User: The target is a bacterial bifunctional deaminase-reductase C-terminal domain-containing protein.

Target sequence: MERADVLDWRGALRRAAVPRAGQGDARTPGSLTPVTVYPDLEFPAAPPERPYVFINMVSTIDGKTISGERHEPVTQLGSRRDHATMHDLERHVQAILIGAETVRATPVINWPAGVLRLAASRTGRLDPNASFFQCSTGEAWVVLPQDAVAAATPGLPLWPVGQSEVDWETFLRELRIHKKVTHLLVEGGSEINAEFLRRDLVDELFLTLAPKIRLGRDLPTYAGGEPLPPGHLMNFDLVSCRPVENEVFLRYRRRTA

Starting nanobody, numbered sequentially: QVQLVESVGGLVQPGDSLRLSCAASGPSPFPPVVAWFRQVPGKEREFVSHISFRGSTKYADSVEGRFTISRDSAKRTVYLQMNTLAPEDTAAYYCAASRIYADGMTRPEDYDSWGQGTLVTVSS

Advisor: All structures and binding effects here are inferred by computation, not observed in experiments.

User: What does R99I do in the binder's CDR3?

Advisor: Predicted binding is reduced. Arg99 forms a salt bridge with the target's Glu165. Isoleucine keeps the backbone hydrogen bond to target Arg198 but cannot pair with the acid, which probably explains the loss.

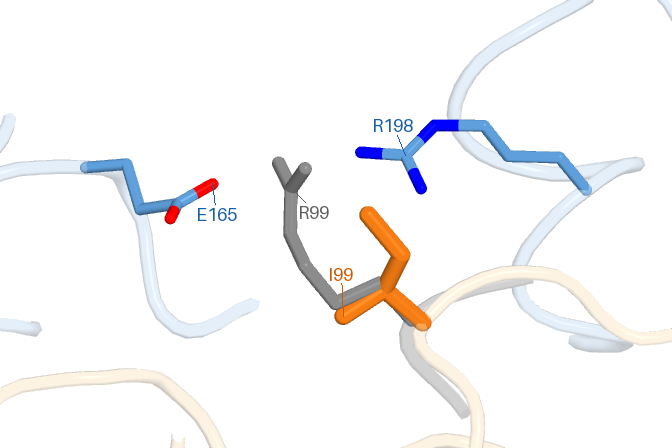
R99I beside target Glu165 and Arg198, with the old side chain gray, the new one orange and target residues blue. Throughout, dashed lines are the polar contacts of just the one model drawn; the text follows the consensus of the predictions, so the two can differ.

User: And S52K, in CDR2?

Advisor: It is far inferior by the score. Ser52 hydrogen-bonds to the target's Asp200, whereas the lysine design has no reliable binding pose. Despite its complementary charge, lysine may be too long here.

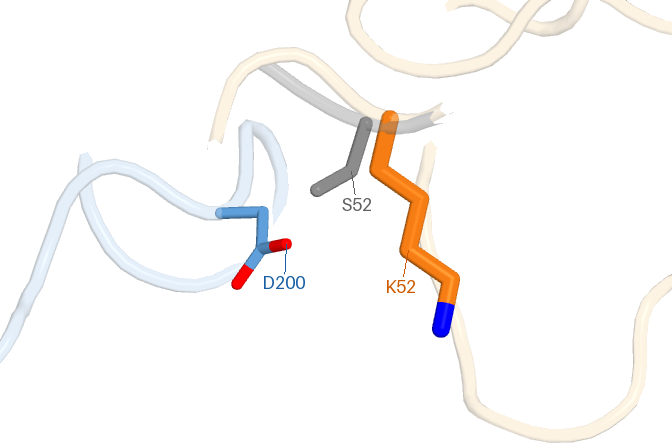
S52K with target Asp200.

User: What about A102Y in CDR3?

Advisor: This is a large predicted gain, making it the best design so far. Ala102 touches the target's Leu228 and His232; tyrosine keeps both and reaches Pro229, plausibly because its ring covers more surface. The binder's Phe53 and Arg54 also gain contacts with target Asp200, though a few CDR3 contacts disappear.

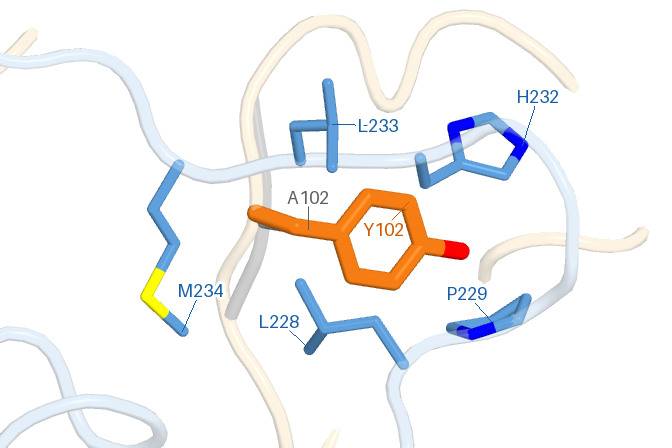
A102Y with target Leu228, Pro229 and His232.

User: Suppose that design takes F53D in CDR2 together with Y102I.

Advisor: The pair is computed to be strongly unfavorable, and no dependable pose emerges. Phe53 lies against the target's Arg50, Glu169, Leu172, Asp200 and Leu201. Aspartate would bring negative charge near two acids, while isoleucine removes the ring at 102. Either could be responsible.

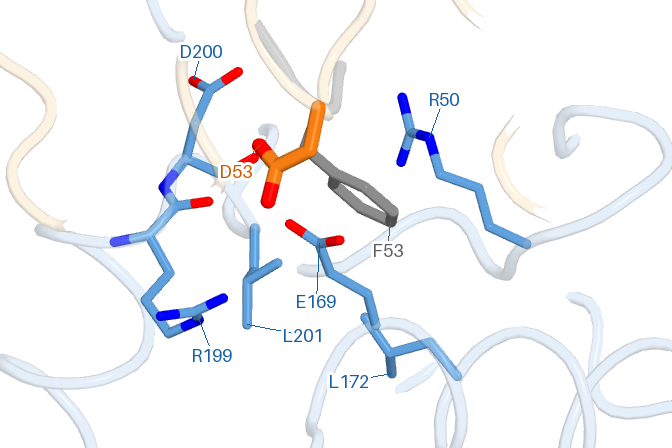
F53D overlaid on the earlier design's pose, with target Arg50, Glu169, Leu172, Asp200 and Leu201.

User: How does Y102M fare alone?

Advisor: Predicted binding is sharply reduced. Methionine still meets the target's Pro229 and His232 but loses Leu228, and the binder's Arg99 salt bridge and two CDR2 contacts with target Asp200 go too. A flexible chain seems a poor substitute for a flat ring.

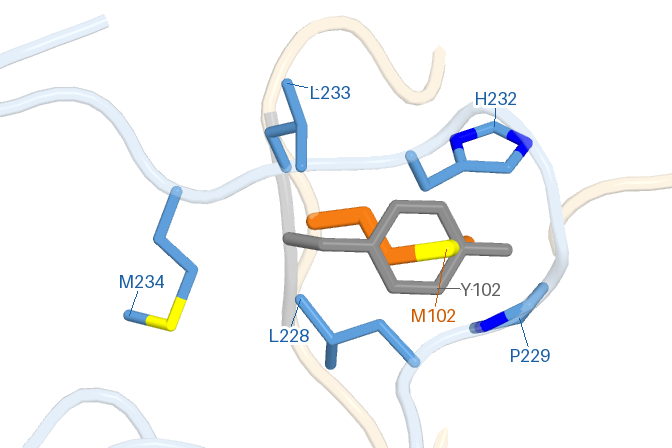
Y102M with target Leu228, Pro229 and His232.

User: And Y102F?

Advisor: It is inferior by the score, though less so than methionine. Phenylalanine touches the same three target residues as tyrosine, but the same two CDR2 contacts with Asp200 vanish. The hydroxyl appears to matter, although no hydrogen bond from it explains why.

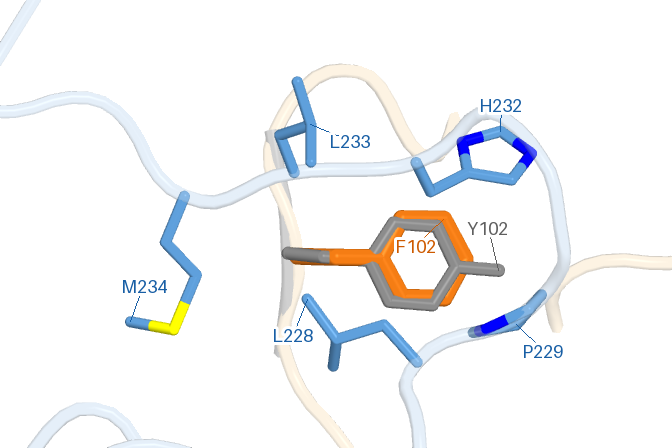
Y102F with target Leu228, Pro229 and His232.

User: What happens with F53H and R54N together?

Advisor: The result is a large predicted loss, with no trustworthy pose. The binder's Arg54 forms salt bridges with target Asp200 and Asp203, which neutral asparagine cannot do. Histidine also offers less hydrophobic surface than Phe53, so the two effects cannot be separated.

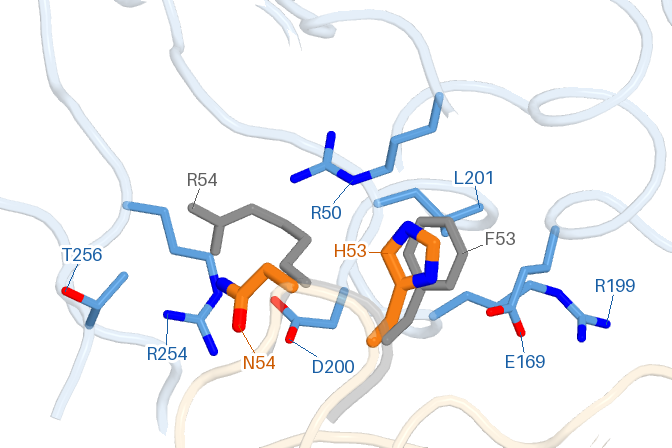
F53H and R54N with target Arg50, Glu169, Asp200, Leu201 and Arg254.

User: How about S52N?

Advisor: This replacement is computed to be very unfavorable. Asparagine retains serine's hydrogen bond to target Asp200 but not its close packing, and the binder's Phe53 and Arg54 each lose a contact there. Together with the lysine result, this suggests room for only a small side chain.

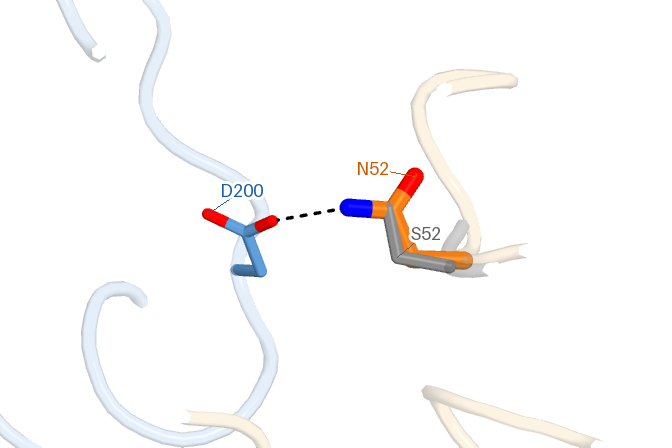
S52N with target Asp200.

User: What does D103Q do in CDR3?

Advisor: Predicted binding is greatly reduced. Asp103 makes a salt bridge with the target's Arg254, hydrogen-bonds to Leu233 and Asn235, and rests against Met234. Glutamine keeps only a hydrogen bond to Asn235, suggesting that this site needs a short, negatively charged side chain.

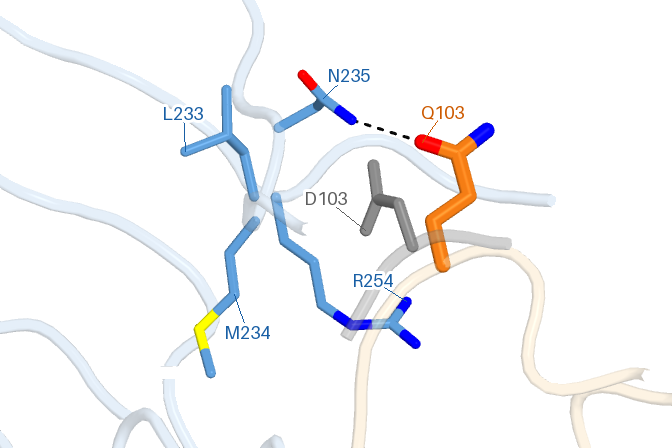
D103Q with target Leu233, Met234, Asn235 and Arg254.

User: And Y101H, in the same loop?

Advisor: That is a predicted loss. Histidine keeps tyrosine's backbone bond to target Arg198 and its packing on Asp200, even adding a hydrogen bond to the latter. However, two CDR2 contacts with Asp200 and the salt bridge from framework Arg71 to target Glu169 disappear, which may outweigh the addition.

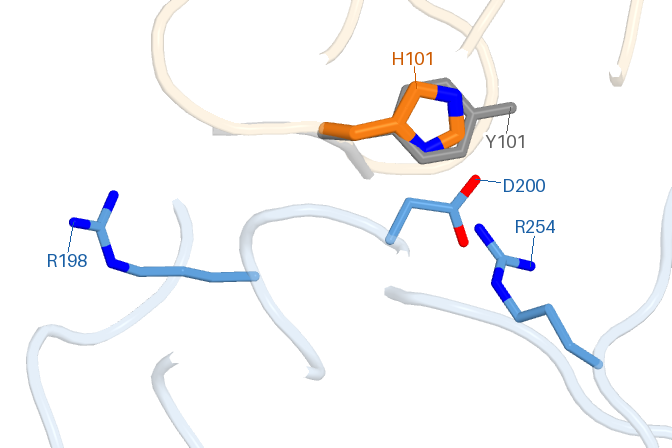
Y101H with target Arg198, Asp200 and Arg254.

User: What about F53Y combined with R107S in CDR3?

Advisor: Predicted binding is improved, and both replacements enter the best design so far. Tyr53 touches the same five target residues as phenylalanine, and its hydroxyl may suit their partly charged surface. Ser107 gives up arginine's hydrogen bond to target His232, while the binder's Ser56 now meets target Thr256. Neither replacement can be credited alone.

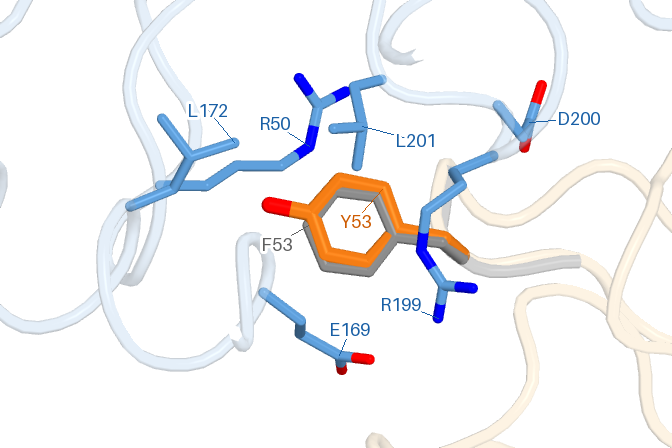
F53Y with target Arg50, Glu169, Leu172, Asp200 and Leu201.

User: How does P31N in CDR1 affect that design?

Advisor: It is computed to be unfavorable. Pro31 only grazes the target's Arg199, and asparagine makes no lasting contact. The binder's Phe30 gains packing on target Arg199 and Leu201 but loses its backbone bond to Arg199, while binder Pro29 leaves target Glu165 and Asp167. The effect probably comes through loop shape.

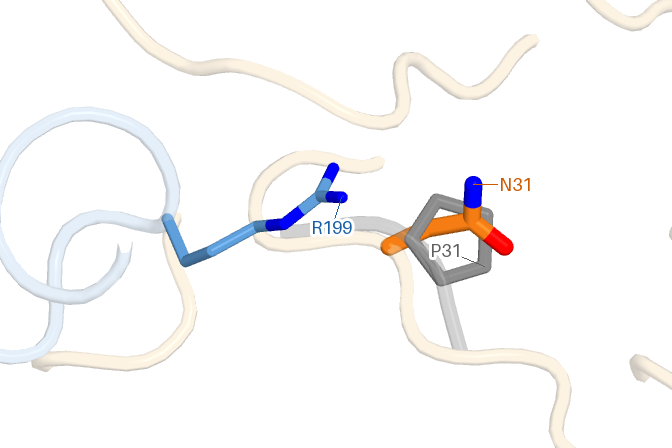
P31N with target Arg199.

User: And Y53W?

Advisor: The design is far inferior by the score. Tryptophan keeps four of tyrosine's target partners but loses Asp200, and the binder's Arg54 loses its backbone bond to Asp200 and its contacts with target Val202. The bulkier ring may displace its neighbor.

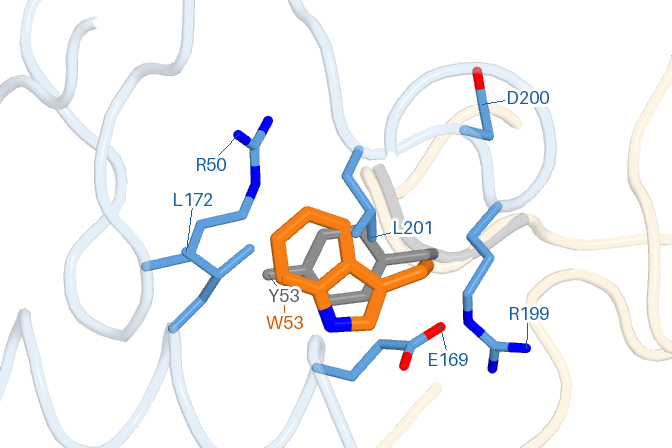
Y53W with target Arg50, Glu169, Leu172, Asp200 and Leu201.

User: What does P31Q do?

Advisor: It brings a predicted gain and is kept. Glutamine, like asparagine, replaces proline's faint touch on target Arg199 with no steady contact, and the binder's Pro29 and Phe30 change their packing similarly. Here, though, Phe30 keeps its backbone bond to Arg199, and binder Ser28 gains a hydrogen bond to target Glu165. Those indirect differences may explain the opposite outcomes.

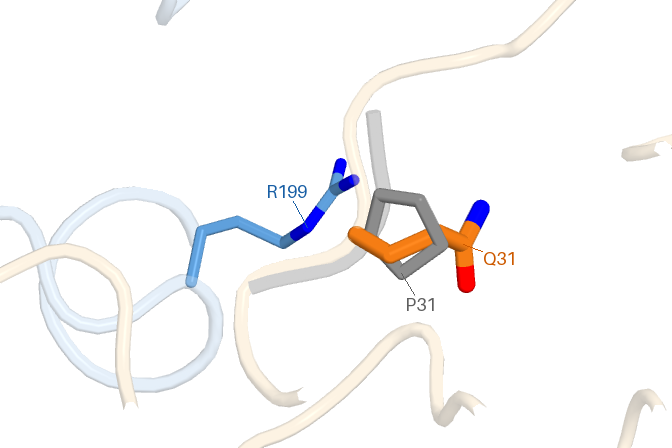
P31Q with target Arg199.

User: Which design is best overall, and what does this target want?

Advisor: The best carries P31Q, F53Y, A102Y and R107S, and is far superior to the start by the score, with a confidently predicted interface.

Final sequence: QVQLVESVGGLVQPGDSLRLSCAASGPSPFQPVVAWFRQVPGKEREFVSHISYRGSTKYADSVEGRFTISRDSAKRTVYLQMNTLAPEDTAAYYCAASRIYYDGMTSPEDYDSWGQGTLVTVSS

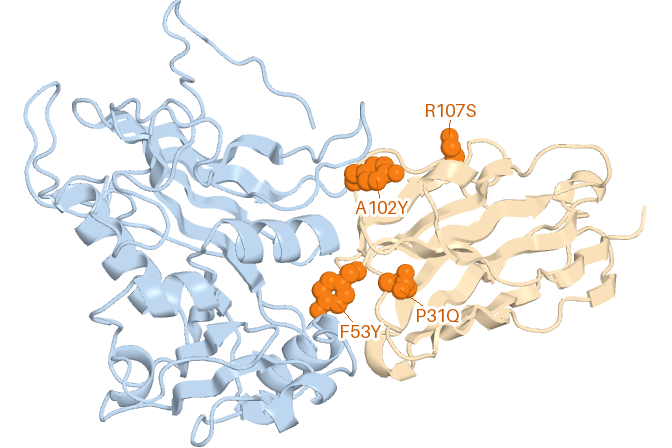
The final complex, with the target pale blue, the binder pale orange and side chains that differ from the start as orange spheres.

The predictions favor a CDR2 fitted closely around the target's Asp200: a small serine at 52, phenylalanine or tyrosine at 53, and arginine at 54 to pair with Asp200 and Asp203, though Arg54 is never replaced alone. In CDR3, they favor Arg99 opposite target Glu165, Tyr101 against Asp200, Tyr102 across Leu228, Pro229 and His232, and Asp103 opposite Arg254. Glutamine at binder position 31 appears to help indirectly.

They disfavor longer side chains at 52, tryptophan at 53, histidine at 101, nonaromatic residues at 102, asparagine at 31, and removing the charge at 99 or 103. Keeping or adding one local hydrogen bond is often not enough when neighboring contacts are lost.